Engineer: What is the target, and where does the binder sit?

Analyst: The target is CheW, a chemotaxis coupling protein, from Alphaproteobacteria. The site is made mostly of strands, with helical residues also contributing.

Engineer: The target sequence is: MAGAAAFLVVDVAGTGCAVPREAVREILPLPRLWRPPGVPAALAGFFNLGGGAVPVLDLAALFGLSPGADAGRPMIYRHLLLVGEEAPLALLVDRVTDLVTVAQDCVTPVAAGTALNGCVAAEIRLGERLLHGLDVARILLTEERERLDAQTRAAQDRLAEWAA

The starting design, a 68-residue minibinder, is: DEEEEREIEERFEEAKAEFEERASEVRRETKNPKDRRLQLIILVSKFYVEAQDIGIDVDYEDLLEFLQ

How are substitutions judged?

Analyst: Every effect comes from comparing predicted interfaces, so structures and outcomes alike are computed, not measured. Each design is built on and compared with the best so far, called the baseline.

Engineer: Take V49A+D53E, in the binder's second helix. Val49 rests against target Arg95, while Asp53 has no stable partner.

Analyst: The pair is predicted to be harmless but no improvement, so the baseline stays. Ala49 touches target Tyr77, and Glu53 forms a salt bridge with target Arg95. The new contacts may simply offset the lost one.

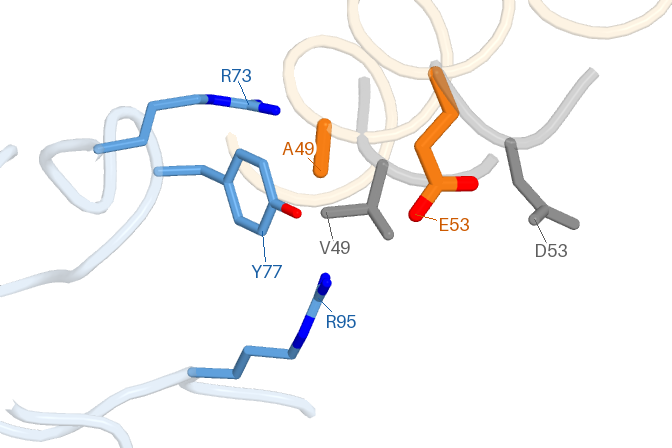
V49A+D53E near target Arg73, Tyr77 and Arg95, with old side chains gray, new ones orange and target residues blue. Only one of the repeated predictions is pictured each time, with dashes for its possible hydrogen bonds; the discussion ignores those that don't recur across predictions.

Engineer: What about A23V+I41R? Binder Ala23, in the first helix, makes no lasting target contact, and Ile41, in the second, leans on target Ile27.

Analyst: This is predicted to be helpful and becomes the baseline. Arg41 still touches target Ile27, hydrogen-bonds to its backbone and forms a salt bridge with target Glu26. Val23 stays uninvolved, so arginine's long, charged side chain is the likelier cause, though neither substitution appears alone.

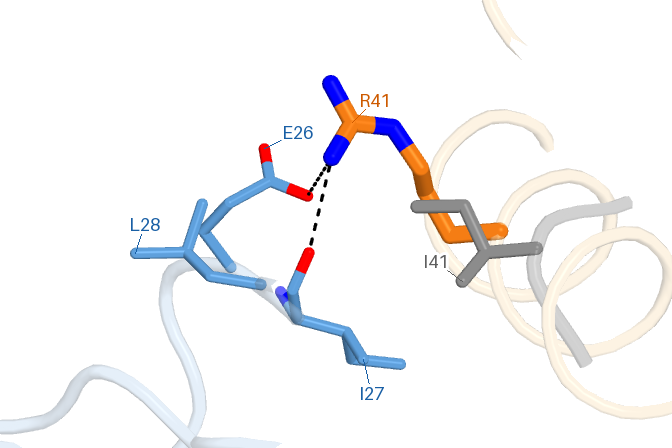
I41R beside target Glu26, Ile27 and Leu28.

Engineer: Binder Arg37 also lies against target Glu26 and pairs with its charge. What does R37I do?

Analyst: It is predicted to be very harmful and is dropped. No reliable binding arrangement emerges, leaving the cause uncertain. Charge loss need not be the explanation, since isoleucine branches close to the backbone and may fit this helical position poorly.

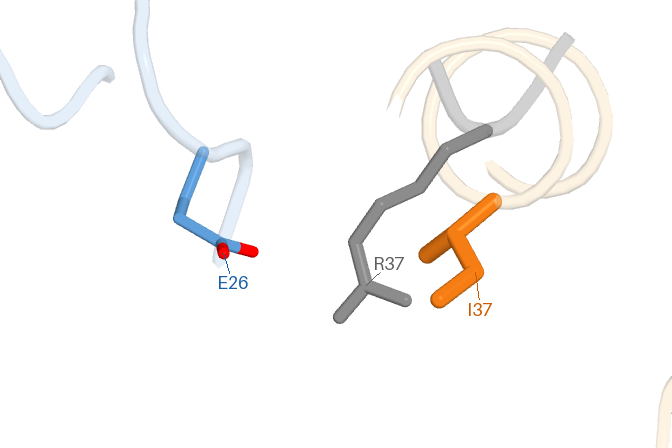
R37I beside target Glu26.

Engineer: And I42Y+Q52E? Binder Ile42 touches target Ile27 and the strand from Val96 to Leu99, while Gln52 meets target Ile76 and Tyr77.

Analyst: Together they are predicted to be severely harmful, and the binder cannot be placed with confidence. Tyrosine may be too bulky against that strand, but the new charge at binder position 52 could also contribute.

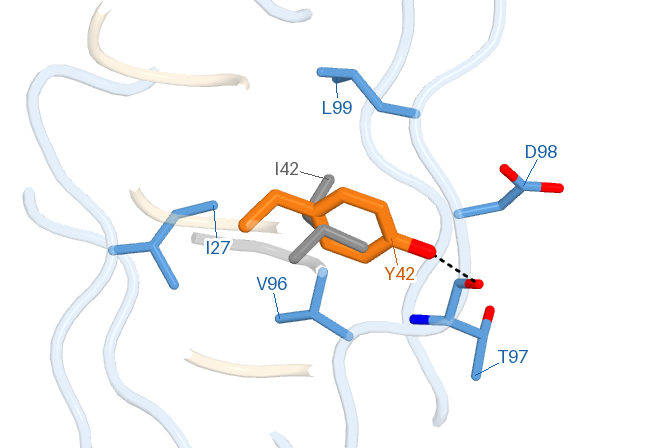
I42Y among target Ile27 and Val96 through Leu99.

Engineer: R41F+I42N replaces the binder arginine that engages target Glu26 and Ile27, along with that same isoleucine. How does it fare?

Analyst: The design is predicted to be very harmful, with no trustworthy placement. Phenylalanine cannot make arginine's polar bonds, and asparagine brings a polar group to a largely hydrophobic patch. Either could be responsible.

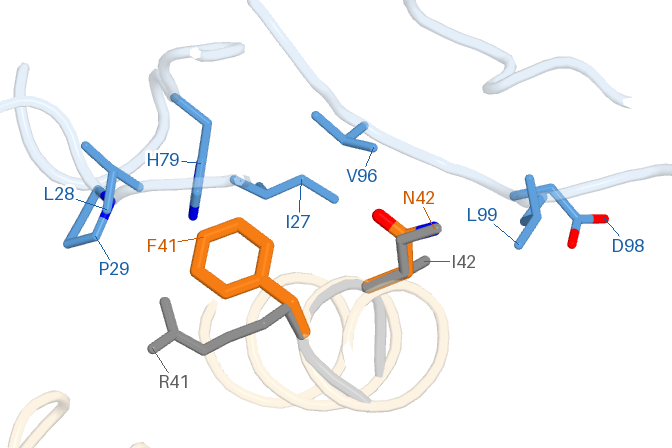
R41F+I42N laid onto the earlier design's pose, near target Ile27, His79, Val96 and Leu99.

Engineer: Consider K34F+Y60F. Binder Lys34 hydrogen-bonds to the backbone of target Val24. Tyr60, in the binder's third helix, touches target Pro29 and His79 and hydrogen-bonds to the histidine.

Analyst: These substitutions are predicted to be strongly harmful, and the complex is too uncertain to read contacts from. Both remove a side chain's ability to hydrogen-bond, a plausible cause, though their shares cannot be separated.

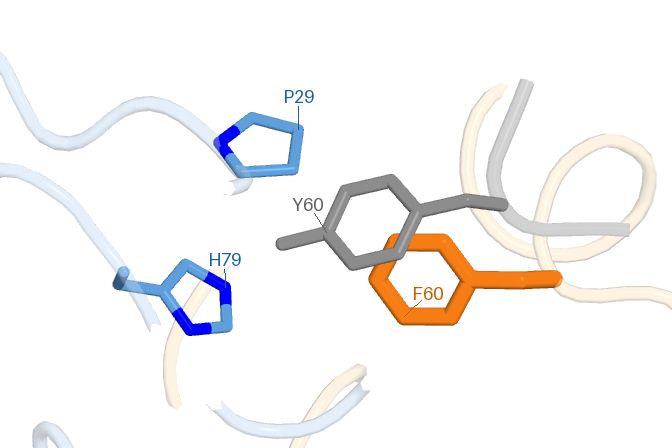
Y60F beside target Pro29 and His79.

Engineer: What happens with D35N? Binder Asp35 forms a salt bridge with target Arg21 and touches target Leu99.

Analyst: It is predicted to be harmful, so aspartate stays. Asn35 keeps the leucine contact and hydrogen-bonds to the arginine. Because the shape hardly changes, the negative charge is probably what matters.

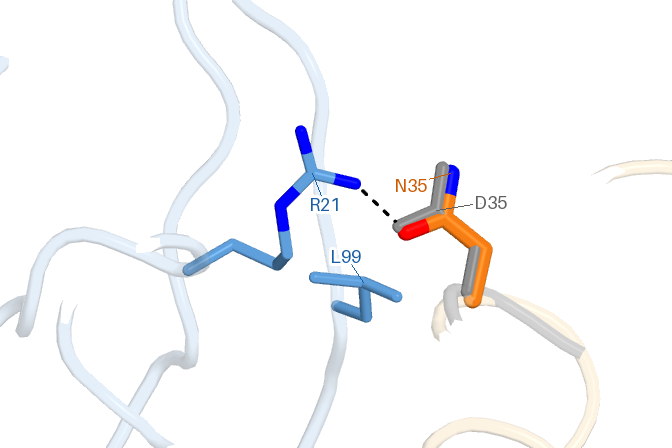
D35N beside target Arg21 and Leu99.

Engineer: How about I42V+S45A? Binder Ile42 covers target Ile27 and Val96 through Leu99, and Ser45 touches and hydrogen-bonds to target His79.

Analyst: The combination is predicted to be helpful, and both substitutions enter the baseline. Val42 contacts target Val96, Asp98 and Leu99, while Ala45 meets target His79 and Val96. Binder Leu38 also reaches target Val24. Small nonpolar side chains may seat the helix better despite the lost hydrogen bonding, but the credit belongs to the pair.

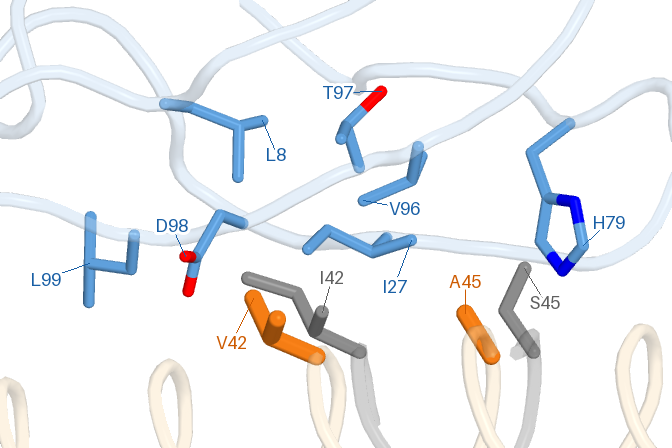
I42V+S45A among target Ile27, His79 and Val96 through Leu99.

Engineer: Then R41A+K46A? Binder Arg41 holds target Glu26 and Ile27, while Lys46 touches target Thr97 and pairs with Asp98 beside it.

Analyst: That design is predicted to be harmful and is set aside. Ala41 retains only packing against target Ile27, and Ala46 has no consistent partner. Losing the salt bridges and the backbone hydrogen bond is the likely cost.

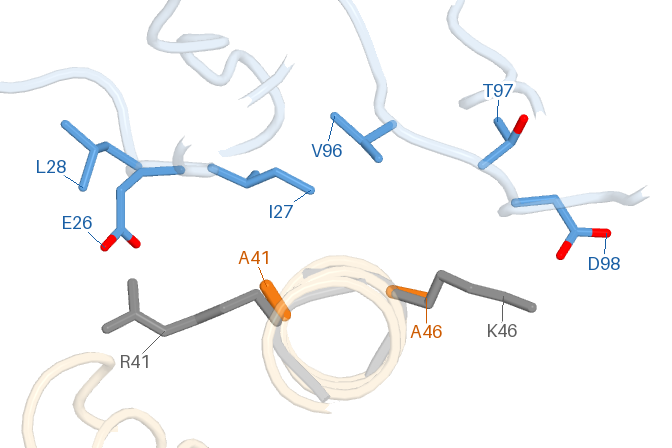
R41A+K46A near target Glu26, Ile27, Thr97 and Asp98.

Engineer: What does K46T do alone, given that lysine's contacts with target Thr97 and Asp98?

Analyst: It is predicted to be harmless, leaving the baseline unchanged. Thr46 still touches target Thr97 but has no salt bridge. That bridge therefore seems dispensable, which suggests that binder Arg41 is the greater loss in the double alanine design.

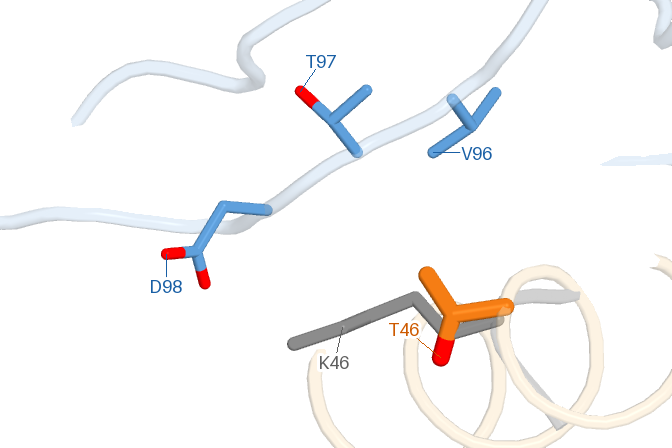
K46T beside target Val96, Thr97 and Asp98.

Engineer: Binder Val42 sits against target Val96, Asp98 and Leu99. What comes of V42W?

Analyst: Tryptophan is predicted to be very harmful there, and no dependable complex results. As with tyrosine, a large ring probably keeps the helix from settling against the strand. Here the substitution stands alone, which strengthens that reading.

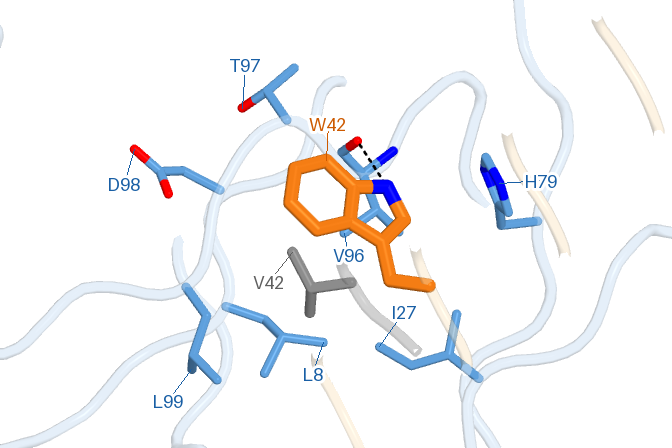
V42W among target Leu8, Ile27, His79 and Val96 through Leu99.

Engineer: And D53G? In this baseline, binder Asp53 hydrogen-bonds to target Tyr77.

Analyst: The substitution is predicted to be neutral and is not carried forward. Gly53 only grazes the tyrosine, while binder Lys46 gains a hydrogen bond to the backbone of target Thr97. The aspartate's bond may be minor, or its loss compensated.

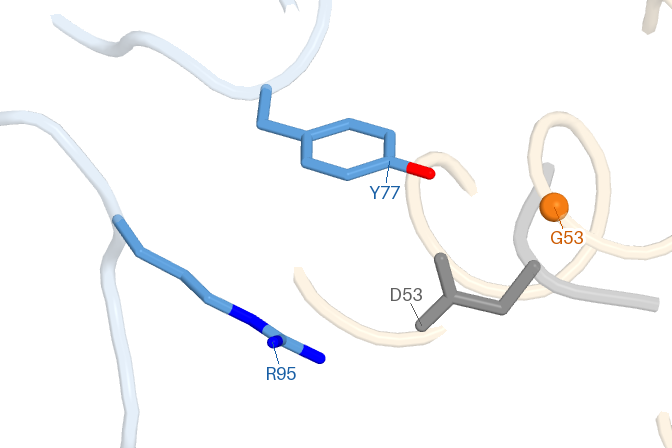
D53G near target Tyr77 and Arg95.

Engineer: Y60Q changes the binder tyrosine that lies against target Pro29 and His79 and hydrogen-bonds to the latter. What follows?

Analyst: It is predicted to be highly harmful. Gln60 keeps both the proline contact and a hydrogen bond to the histidine, but no longer packs against that histidine. A hydrogen bond without the aromatic ring is apparently not enough.

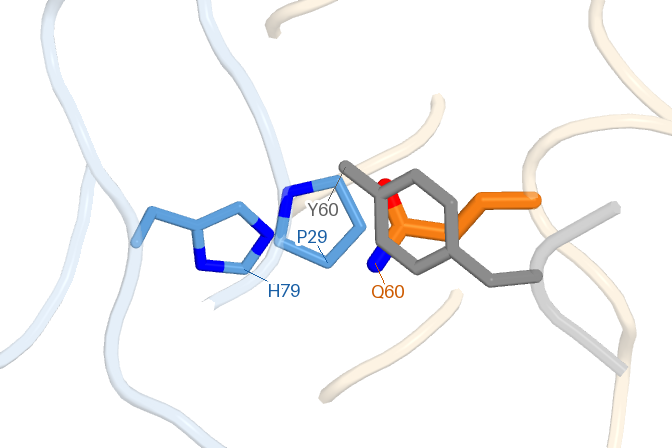
Y60Q beside target Pro29 and His79.

Engineer: What about R41Y? Binder Arg41 has its salt bridge to target Glu26, plus packing and a backbone hydrogen bond with target Ile27.

Analyst: This too is predicted to be very harmful. Tyr41 keeps both interactions with target Ile27 and reaches the neighboring Leu28, but the salt bridge goes. Binder Leu38, Gln39 and Ala45 also lose contacts, so the rigid ring may shift the helix as well as removing the charge.

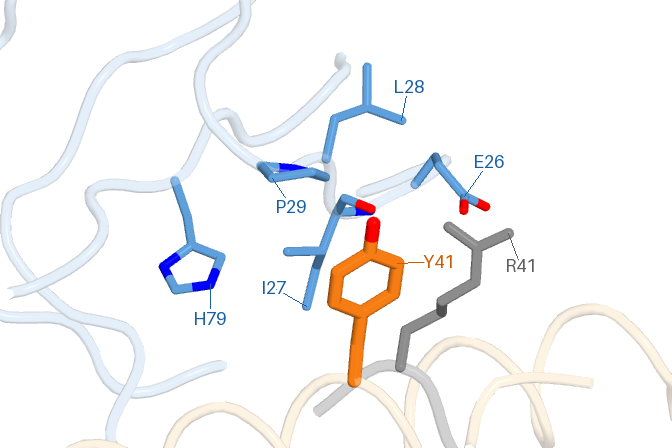
R41Y near target Glu26 through Pro29 and His79.

Engineer: Take V49Q+Y60F. Binder Val49 now touches target Tyr77, and Tyr60 still engages target Pro29 and His79.

Analyst: The pair is predicted to be harmful, so the baseline holds. Gln49 contacts target His79 and Arg95 and hydrogen-bonds to that histidine and the backbone of target Val96. Phe60 keeps only target Pro29, while binder Gln52 and Asp53 lose their links to target Ile76 and Tyr77. The glutamine's gains seem not to cover these losses, though either substitution could be at fault.

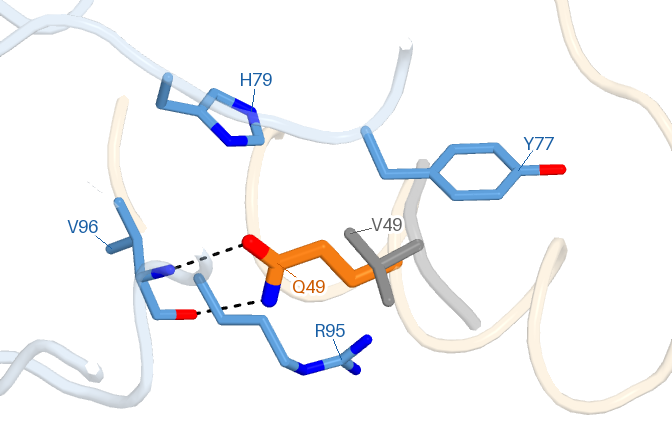
V49Q among target Tyr77, His79, Arg95 and Val96.

Engineer: How does R37F+Q39R fare? Binder Arg37 makes a salt bridge with target Glu26, and Gln39 rests on target Leu99.

Analyst: It is predicted to be helpful, giving a new baseline. Phe37 lies against the glutamate, and Arg39 touches the leucine while hydrogen-bonding to its backbone. Binder Lys34 and Lys46 gain bonds to the target backbone, although Arg41 loses its own. The added bonding may explain the gain, but neither substitution is isolated. Binder position 37 can evidently do without a charge here, which points toward shape as isoleucine's problem.

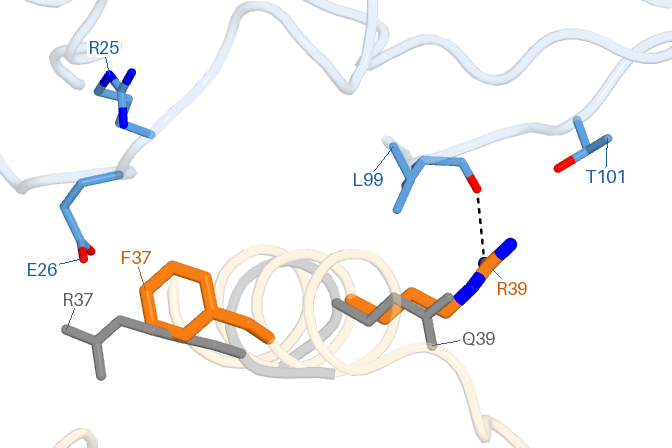
R37F+Q39R near target Arg25, Glu26, Leu99 and Thr101.

Engineer: And N32H? Asn32 is in a binder loop, with no persistent target contact.

Analyst: Histidine is predicted to be helpful and joins the baseline. His32 packs against target Arg21, and binder Leu38 gains contact with target Leu99. The ring probably extends the edge of the interface.

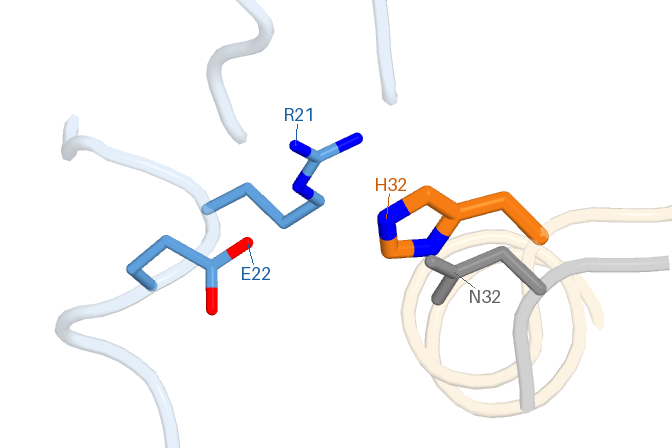
N32H beside target Arg21 and Glu22.

Engineer: What does V42L+K46T do? Binder Val42 now touches target Val96 and Asp98, and Lys46 hydrogen-bonds to the backbone of target Thr97.

Analyst: The design is predicted to be harmful and is not kept. Leu42 contacts target Ile27, His79 and Val96, and Thr46 hydrogen-bonds to that histidine. Other contacts appear, but binder Leu38 loses target Arg21 and Val24, and Arg41 loses target Ile27. Since K46T is harmless in an earlier baseline, the longer leucine may be displacing the helix.

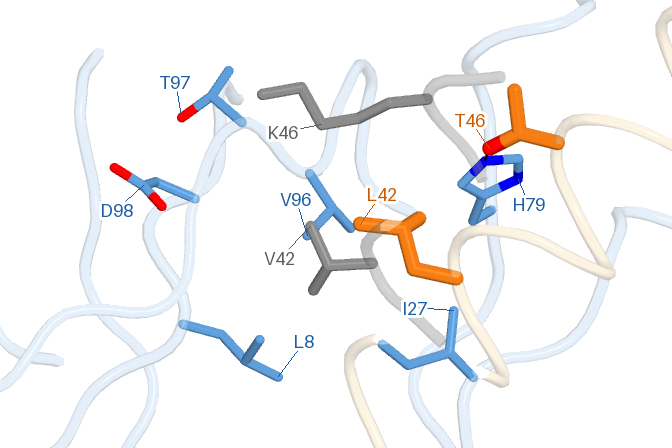
V42L+K46T among target Ile27, His79 and Val96 through Asp98.

Engineer: Which design is best overall?

Analyst: The one carrying A23V+N32H+R37F+Q39R+I41R+I42V+S45A. It is predicted to be far better than the start, with a confidently modelled interface. Its sequence is: DEEEEREIEERFEEAKAEFEERVSEVRRETKHPKDRFLRLRVLVAKFYVEAQDIGIDVDYEDLLEFLQ

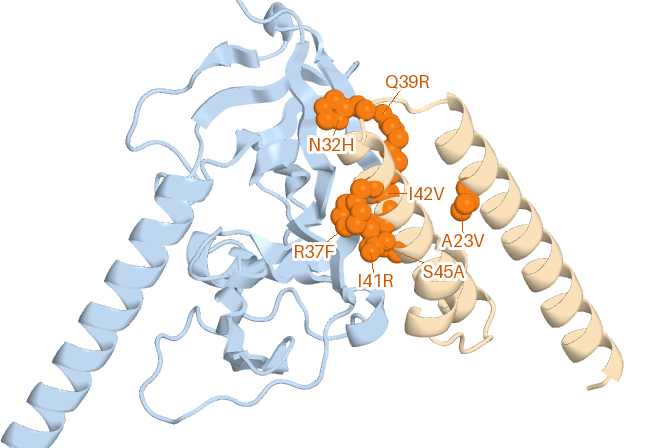
The whole final complex, with the target pale blue, the binder pale orange and side chains that differ from the start as orange spheres.

Engineer: So what does this target want from a binder?

Analyst: The predictions favor a helix laid along the target's strands, with binder Asp35 facing target Arg21 and binder Arg41 facing target Glu26. Between them, binder Leu38 covers target Val24, Ile27 and Leu99. Small nonpolar side chains, valine and alanine together, suit binder positions 42 and 45. Binder position 60 favors tyrosine, apparently for both its ring and its hydroxyl against target His79. The binder also benefits from histidine at 32, and from phenylalanine at 37 combined with arginine at 39.

Binder positions 46, 49 and 53 tolerate some change. The predictions argue against large rings at 42, isoleucine at 37, removing the charge at 35 or 41, and replacing the tyrosine at 60. Added contacts seem to offer little when they unseat those already holding the helix.